# Substitutions in a nanobody directed at arsenate reductase

The target is arsenate reductase from Flavobacteriales.

Target sequence: MHYNQNELVLLYNSERAKDRKTLAYALTVTSKINRQDLNAVRLSDTMLVMMLDRLGMDCKSLLNKADPYYQTYIRGKEMEPGDWYSVVKHRPSLLRAPVALYRGKAIVCETPTDVYKIAGNPVVI

Starting nanobody, numbered sequentially along the chain: EVQLVESGGGLVQAGESLRLSCAASGSSFSDYPFGWYRQPPGKQREGVAAIPSDEGKWYAESVKGRFAISKANAKNTVYLQMNSLRPEDTAVYYCKVVVGEREYWGQGTQVTVSS

Backbone model:
Amino acid sequence: MHYNQNELVLLYNSERAKDRKTLAYALTVTSKINRQDLNAVRLSDTMLVMMLDRLGMDCKSLLNKADPYYQTYIRGKEMEPGDWYSVVKHRPSLLRAPVALYRGKAIVCETPTDVYKIAGNPVVI
Amino acid sequence: EVQLVESGGGLVQAGESLRLSCAASGSSFSDYPFGWYRQPPGKQREGVAAIPSDEGKWYAESVKGRFAISKANAKNTVYLQMNSLRPEDTAVYYCKVVVGEREYWGQGTQVTVSS
Repeated sequence: MHYNQNELVLLYNSERAKDRKTLAYALTVTSKINRQDLNAVRLSDTMLVMMLDRLGMDCKSLLNKADPYYQTYIRGKEMEPGDWYSVVKHRPSLLRAPVALYRGKAIVCETPTDVYKIAGNPVVI
Repeated sequence: EVQLVESGGGLVQAGESLRLSCAASGSSFSDYPFGWYRQPPGKQREGVAAIPSDEGKWYAESVKGRFAISKANAKNTVYLQMNSLRPEDTAVYYCKVVVGEREYWGQGTQVTVSS
């Protein structure tokens, strides 16, 4: 668990240009970024539950519907929350990204400048 | 490698204005997002304003309505217009650019606001 409320946490997919741009925008606001690459991250149930709670979303809603894996194996299915967590933990790149967390809040960044909405007033760099 | 040079700092009285400039070397200036930071005496460096390569700007709450960030792509320069200056705005001001995932800093320009 690498969550600190005084750091901006950015879950992002390093293989996506939009996600890398969002990271660059966040870096213009603060140097204190906990960068979590979805291609290498290990997510816990605790982190997922906290993130979903702050987003106000269920787990399926946070999945990238454009992902081929979603279309082939996820679309049309309903599961218990723990089963969804298992799916995401085995395939974190399935998440809608980037997701930014800061000072008890979370947002999904639909555009790179959305990261500005959560950055607030950073007191450290 | 990008080099940044800040200028335009100085000593002013409260209520006055200053415009800081950040001249950038290197290619692809319009593609990169920039930020202004400041380090008040005895305090940690803090973000002040940011301007992306796209639309949208970010400001710290303490400077909203008083400071304005802008880019002049033809001059490879980012500006920080600082209006209604206060003594608490006294700091060394730094420019930052992000290229890829790398951060590059200028060496800073001193702004001192007397009451």

All structures and effects on binding described here are computed, and none has been measured.

## Step 1

The complex between the target and the variant with E to R at position 55, K to R at position 57 and Y to D at position 59 is predicted to be tighter than the starting one. In CDR2, positions 55 and 57 only graze target T113 and Y116 respectively, before and after, and position 59 stays out of steady contact. Binder E101 gains a hydrogen bond to target Y12, but the substituted residues' own contacts do not explain the gain. This variant becomes the template, the best design so far, on which further substitutions are made.

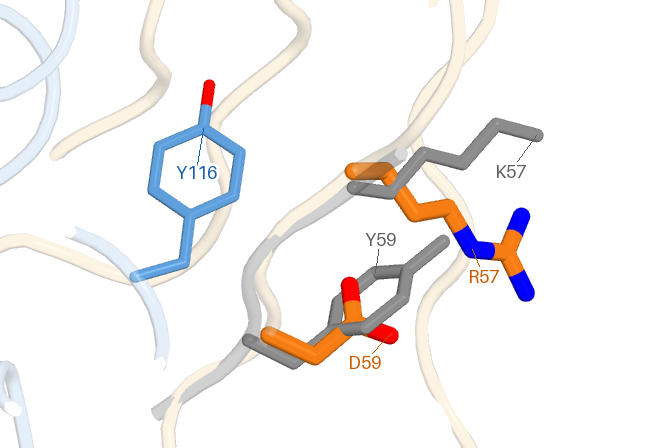
K to R at position 57 and Y to D at position 59 near target Y116, with old side chains gray, new ones orange and target residues blue. Only one of the repeated predictions is pictured each time, with dashes for its possible hydrogen bonds; a bond that most other predictions lack is treated as absent in the text.

## Step 2

Carrying G to Y at position 56 and V to I at position 98, the binder is predicted to bind far worse than the template. In CDR3, I98 covers target A24, L27 and T28 as valine did. Y56 adds packing against target T113 and Y116, but binder P52 loses T113 and S53 loses its hydrogen bonds to target Y25. The ring may gain its place at its neighbors' expense. The template stays.

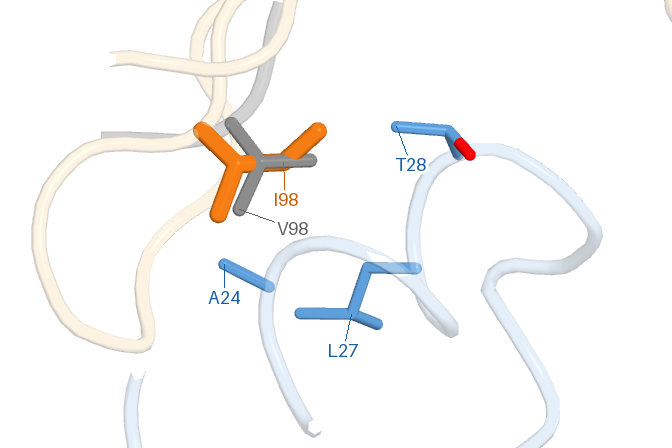
V to I at position 98, with target A24, L27 and T28.

## Step 3

With S to R at position 30, G to Y at position 56 and V to I at position 98 in place, the target is expected to be engaged worse than by the template. Y56 now reaches target P122 and V124 too, while I98 slips off T28. The loss is smaller than in step 2, which differs only at position 30, yet this CDR1 residue makes no steady contact, so any influence is presumably indirect. The variant is dropped.

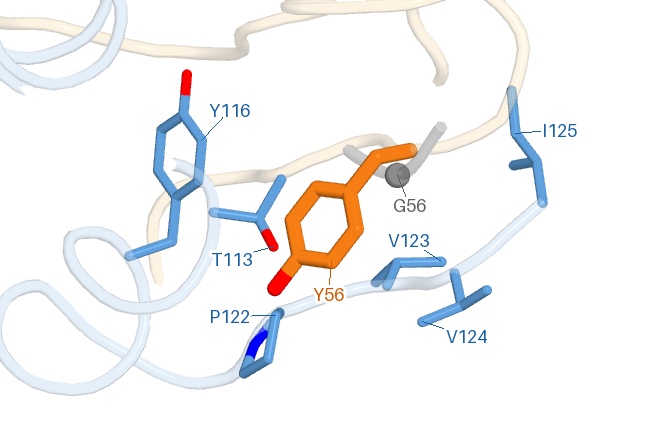
G to Y at position 56, with target T113, Y116 and P122 to I125.

## Step 4

Predicted affinity after V to I at position 98 and E to Y at position 103 is sharply reduced. In the template, E103 of CDR3 lies against target L27, hydrogen-bonds to S31 and forms a salt bridge with R35. Tyrosine cannot supply that charge, but the variant has no reliable modelled pose, so the cause remains open. Neither substitution is kept.

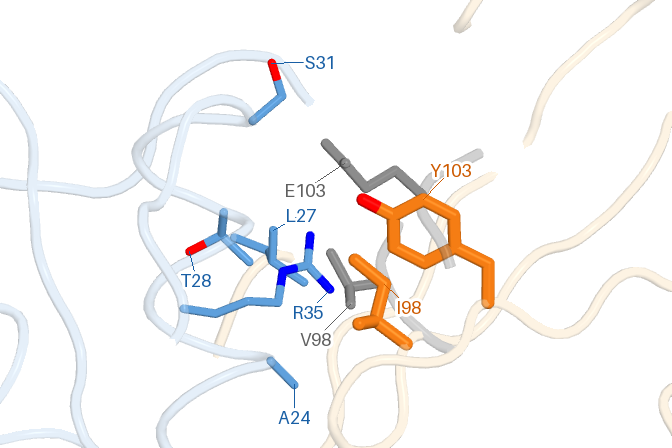
V to I at position 98 and E to Y at position 103, with target A24, L27, T28, S31 and R35.

## Step 5

For F to L at position 34 and S to D at position 53, the prediction is that binding is far down. Position 34 only brushes target T28 with either residue. D53 keeps a hydrogen bond to target Y25 but lacks serine's backbone bond to it, and the salt bridge from binder E103 to target R35 disappears. A carboxylate beside binder D54 may strain the loop, or leucine may support the fold less well. The template stands.

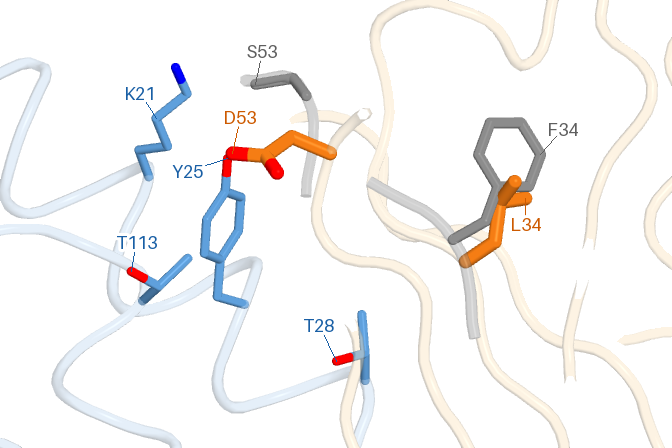
S to D at position 53 and F to L at position 34, with target K21, Y25, T28 and T113.

## Step 6

The complex of the target with the variant bearing S to G at position 28, G to Y at position 56 and V to I at position 98 is predicted to be much weaker than the template's. Binder S28 has no steady contact to lose, and the variant cannot be placed with confidence. Glycine may loosen CDR1, but the other two substitutions already fared badly in step 2. All three are discarded.

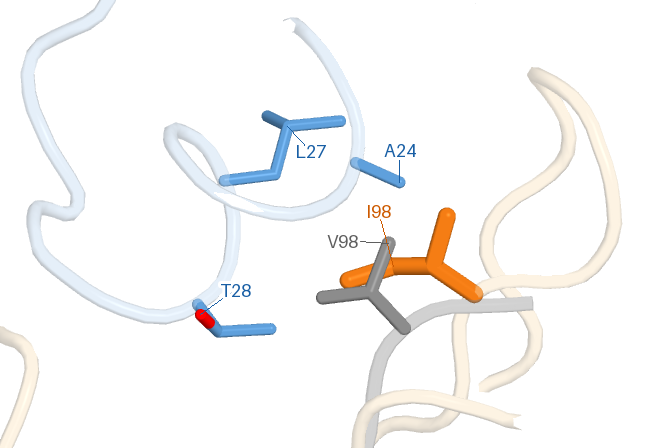
V to I at position 98, beside target A24, L27 and T28.

## Step 7

Carrying K to T at position 96 and E to Y at position 103, the binder is predicted to bind better than the template. In CDR3, T96 gives up lysine's hydrogen bonds to target S31 and the L27 backbone. Y103 forgoes the R35 salt bridge, but packs against target L27 and S31 and hydrogen-bonds to the backbone of L27 and T30. Since Y103 fared badly alongside K96 and I98 in step 4, the shorter threonine may be making room for the ring. This is the new template.

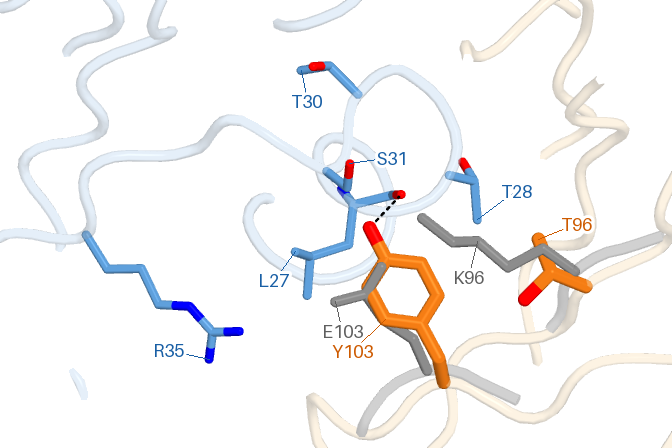
E to Y at position 103 and K to T at position 96, with target L27, T28, T30, S31 and R35.

## Step 8

With F to K at position 34, D to Q at position 54 and D to Y at position 59, the target is expected to be held less well than by the template. Q54 trades a salt bridge with target K21 for contact with Y25. Y59 preserves the backbone bonding to target N121 and adds packing against V123, but binder W58 loses target A119 and G120. K34 also puts a charge where a ring probably supports the fold. The costs cannot be separated, and nothing is retained.

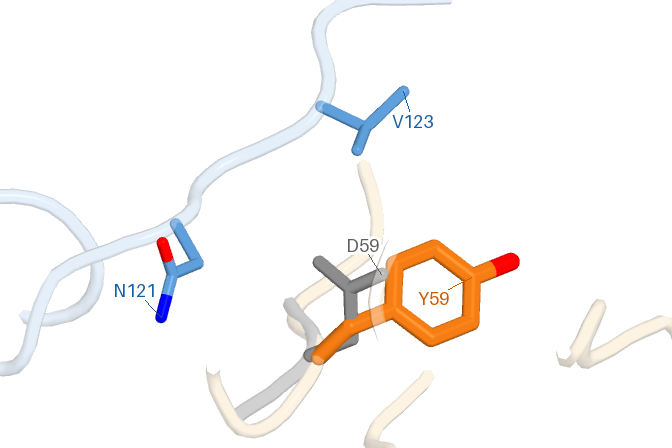
D to Y at position 59, with target N121 and V123.

## Step 9

Computed affinity after R to L at position 57 and Y to F at position 103 is greatly reduced. The template's R57 pairs backbone to backbone with target V123 and rests on V123 and I125, whereas L57 merely skims Y116. The backbone bond from binder D59 to target N121 also goes, suggesting that CDR2 peels off the target's terminal strand. F103, lacking a hydroxyl, keeps only its packing with target L27. The template is unchanged.

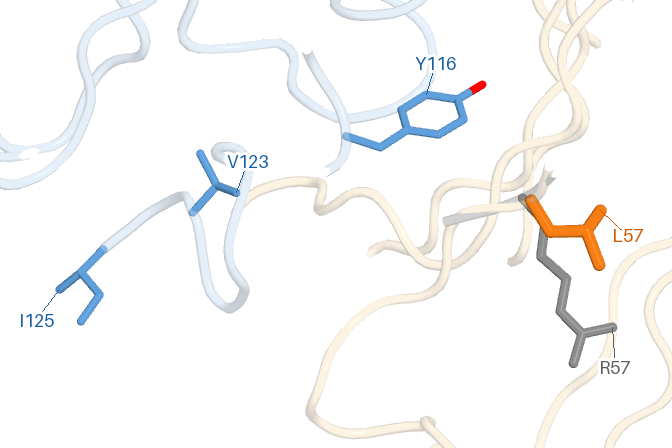
R to L at position 57, with target Y116, V123 and I125.

## Step 10

The call for P to L at position 33, A to V at position 50 and S to A at position 53 is that predicted binding falls steeply. Binder P33 sits against target A24, Y25 and T28, and A50 against T28. Larger residues may not fit so near this helix, and A53 removes a hydroxyl beside target Y25. No dependable pose emerges to test these ideas, and the variant is set aside.

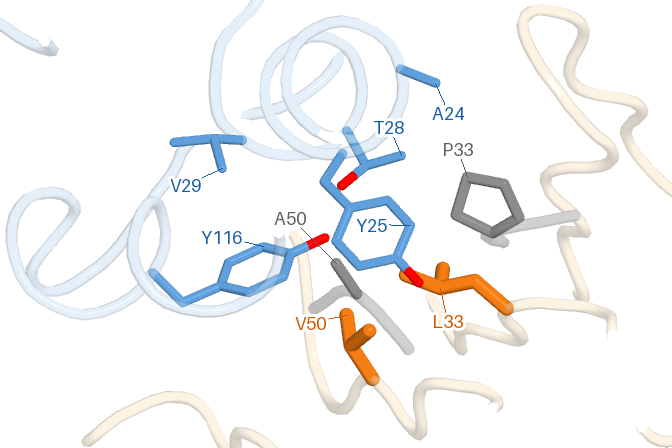
P to L at position 33 and A to V at position 50, with target A24, Y25, T28, V29 and Y116.

## Step 11

The complex formed by the variant with D to S at position 54, D to L at position 59 and Y to F at position 103 is modelled as far weaker than the template's. S54 swaps the salt bridge with target K21 for a hydrogen bond to Y25. L59 loses the backbone pairing with target N121, and F103 again lacks the bonds to L27 and T30. Polar anchoring thus thins in several places, which may add up. The template remains.

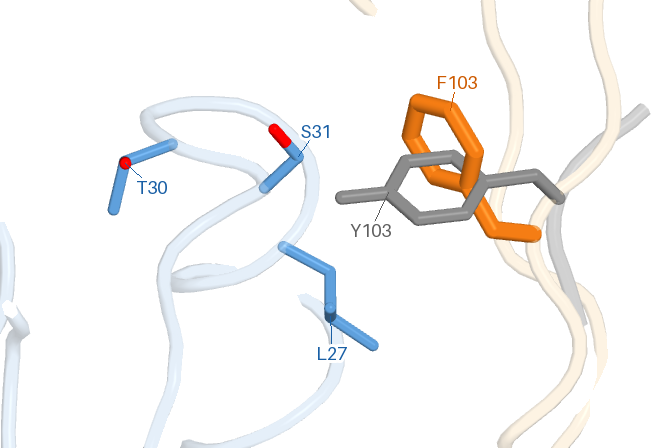
Y to F at position 103, with target L27, T30 and S31.

## Step 12

Carrying F to Y at position 34 and Y to L at position 103, the binder is predicted to bind about as well as the template. Y34 stays aromatic and stays marginal to target T28. L103 keeps only packing against target S31, while binder E101 gains a backbone hydrogen bond to target R35. The bonds of Y103 therefore seem dispensable in this setting, which cautions against blaming F103 alone in steps 9 and 11. The template is retained.

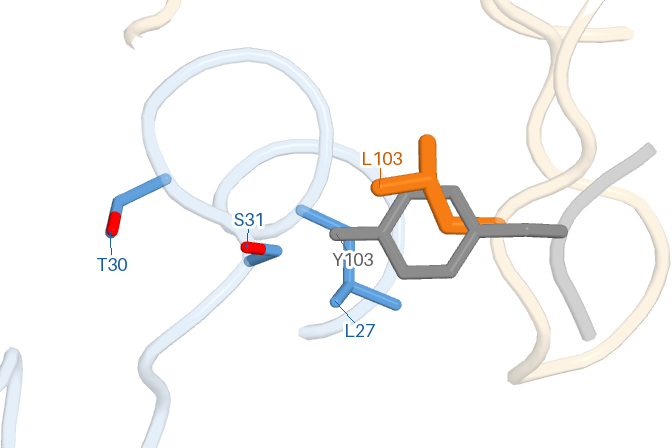
Y to L at position 103, with target L27, T30 and S31.

## Step 13

With P to L at position 33 and P to F at position 52 in place, the target is predicted to be engaged far worse than by the template. P52 in CDR2 nestles against target Y25, T113 and Y116, close to where P33 meets Y25. Replacing both prolines adds bulk and frees the backbone, either of which could spoil the fit, though the variant's placement is too uncertain to tell. Both prolines stay.

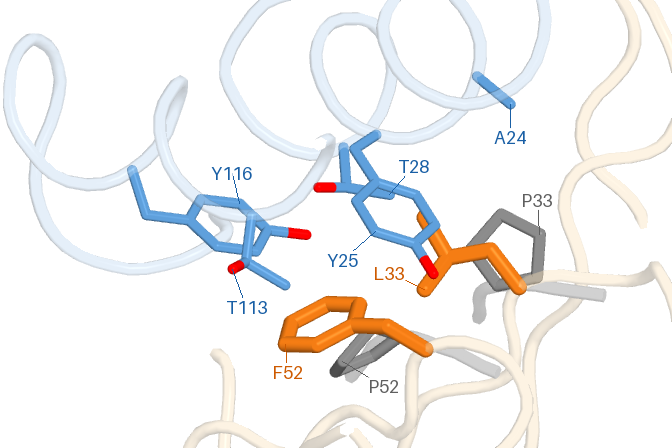
P to F at position 52 and P to L at position 33, with target A24, Y25, T28, T113 and Y116.

## Step 14

Expected affinity after P to T at position 33, F to N at position 34 and R to L at position 57 is much reduced, and no trustworthy pose is found. The variant puts polar residues at the CDR1 contact with the target's helix and at the probable fold support next to it. It also repeats L57, which lost target V123 in step 9. Any of these could contribute, and none is kept.

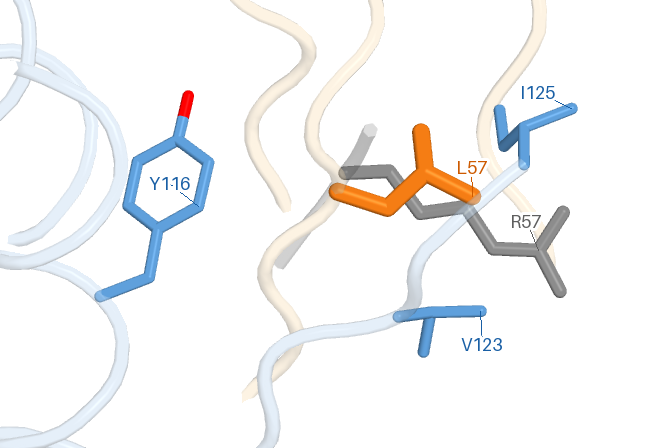
R to L at position 57, laid onto the template's pose, with target Y116, V123 and I125.

## Step 15

For P to I at position 52 and W to K at position 58, the modelled verdict is that binding is far down. Binder W58 spans target V29, Y116 and A119 to N121, and hydrogen-bonds to the A119 backbone. A flexible, charged lysine is unlikely to replace that broad surface. However, P52 changes too and the pose is unresolved, so the loss cannot be assigned to one position. The template holds.

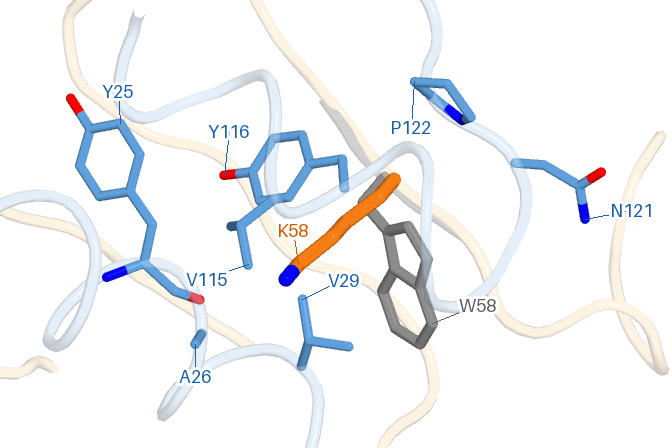
W to K at position 58, laid onto the template's pose, with target Y25, V29, Y116, N121 and P122.

## Step 16

The complex between the target and the variant with S to R at position 30, G to F at position 56 and V to I at position 98 is predicted to be tighter than the template's. Where glycine only skirted the terminal strand, F56 packs against target T113, Y116 and P122 to V124, and binder R55 gains a backbone bond with target I125. I98 keeps valine's contacts, and R30 makes no steady ones.

The ring plausibly fills a largely nonpolar patch, although P52 and S53 again give up some contact. Step 3 had tyrosine here on an earlier template, so the contrast does not isolate the hydroxyl. All three substitutions enter the template.

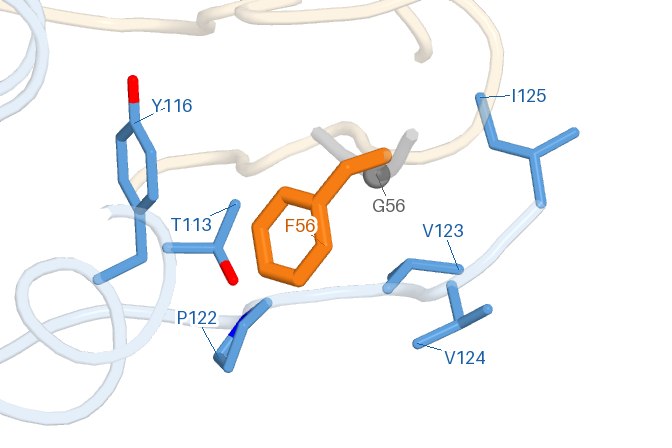
G to F at position 56, with target T113, Y116 and P122 to I125.

## Step 17

Carrying F to Y at position 56, R to K at position 57 and I to T at position 98, the binder is expected to bind far worse than the template. K57 reproduces arginine's contacts, but Y56 loses target V123. T98 hydrogen-bonds to the target A24 backbone while abandoning L27 and T28, and binder Y103 loses target T30 and S31. Added hydroxyls seem to suit these greasy sites poorly. The variant is not adopted.

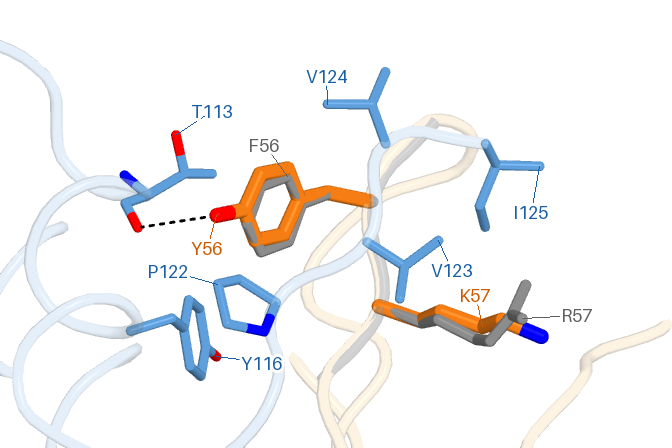
F to Y at position 56 and R to K at position 57, with target T113, Y116 and P122 to I125.

## Step 18

With R to Y at position 57 and Y to K at position 103, the target is predicted to be bound far less well than by the template. Y57 keeps the pairing with target V123, but binder W58 and D59 lose their hold on target N121. K103 bonds to target L27 and S31 but not T30, and may bring an unfavorable positive charge near target R35. The template is left as it is.

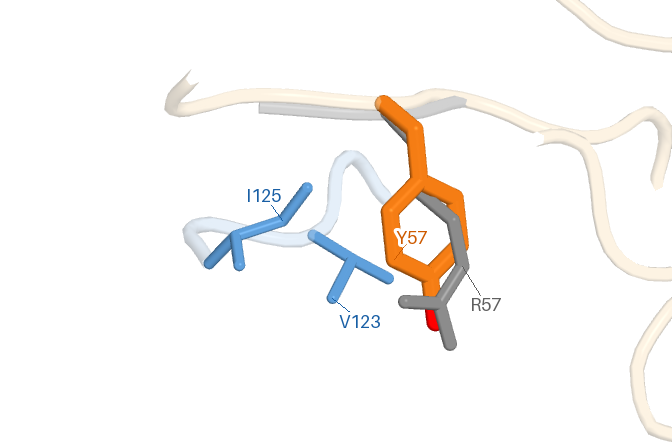
R to Y at position 57, with target V123 and I125.

## Step 19

Predicted affinity after R to D at position 57 and D to T at position 59 is reduced. Neither new residue touches the target steadily, so the backbone pairing with target V123 and N121 is gone, and binder W58 loses its bond to target A119. Side chains apparently help determine whether these main-chain bonds form. Neither substitution is carried forward.

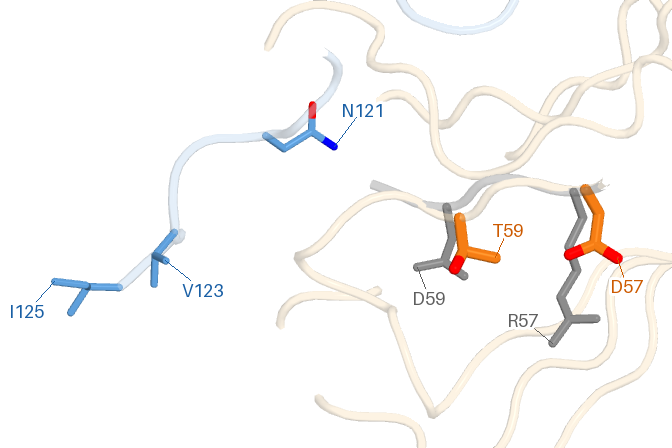
R to D at position 57 and D to T at position 59, with target N121, V123 and I125.

## What the predictions favor

The best design is the template from step 16, which combines the substitutions of steps 1, 7 and 16. It is predicted to bind far better than the starting nanobody, with a confidently modelled interface.

Final sequence: EVQLVESGGGLVQAGESLRLSCAASGSSFRDYPFGWYRQPPGKQREGVAAIPSDRFRWDAESVKGRFAISKANAKNTVYLQMNSLRPEDTAVYYCTVIVGERYYWGQGTQVTVSS

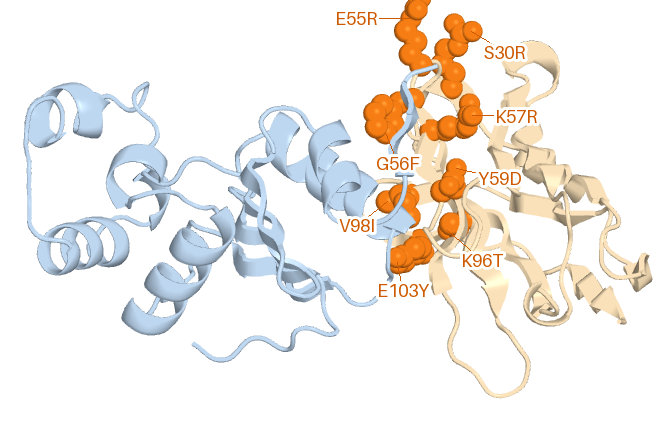
The final complex, with the target pale blue, the binder pale orange and side chains that differ from the start as orange spheres.

Along the target's helix around A24 to T28, the predictions favor compact binder residues at P33, A50 and P52, and a branched hydrocarbon at position 98. Framework Y37, never varied, bonds to the backbone of target L27, T30 and S31. Y103 joins it when paired with the short T96, although leucine is tolerated alongside Y34. Binder E101 supplies a salt bridge to target R35.

At the target's terminal strand, the favored binder lays F56 and W58 against Y116 and P122, while R55, R57 and D59 pair backbones with target I125, V123 and N121. Variants best avoided are those that replace the prolines or W58, remove the ring at position 34, put hydroxyls at positions 56 or 98, or loosen the strand pairing. Because every step changes several residues, these preferences describe combinations more securely than single substitutions.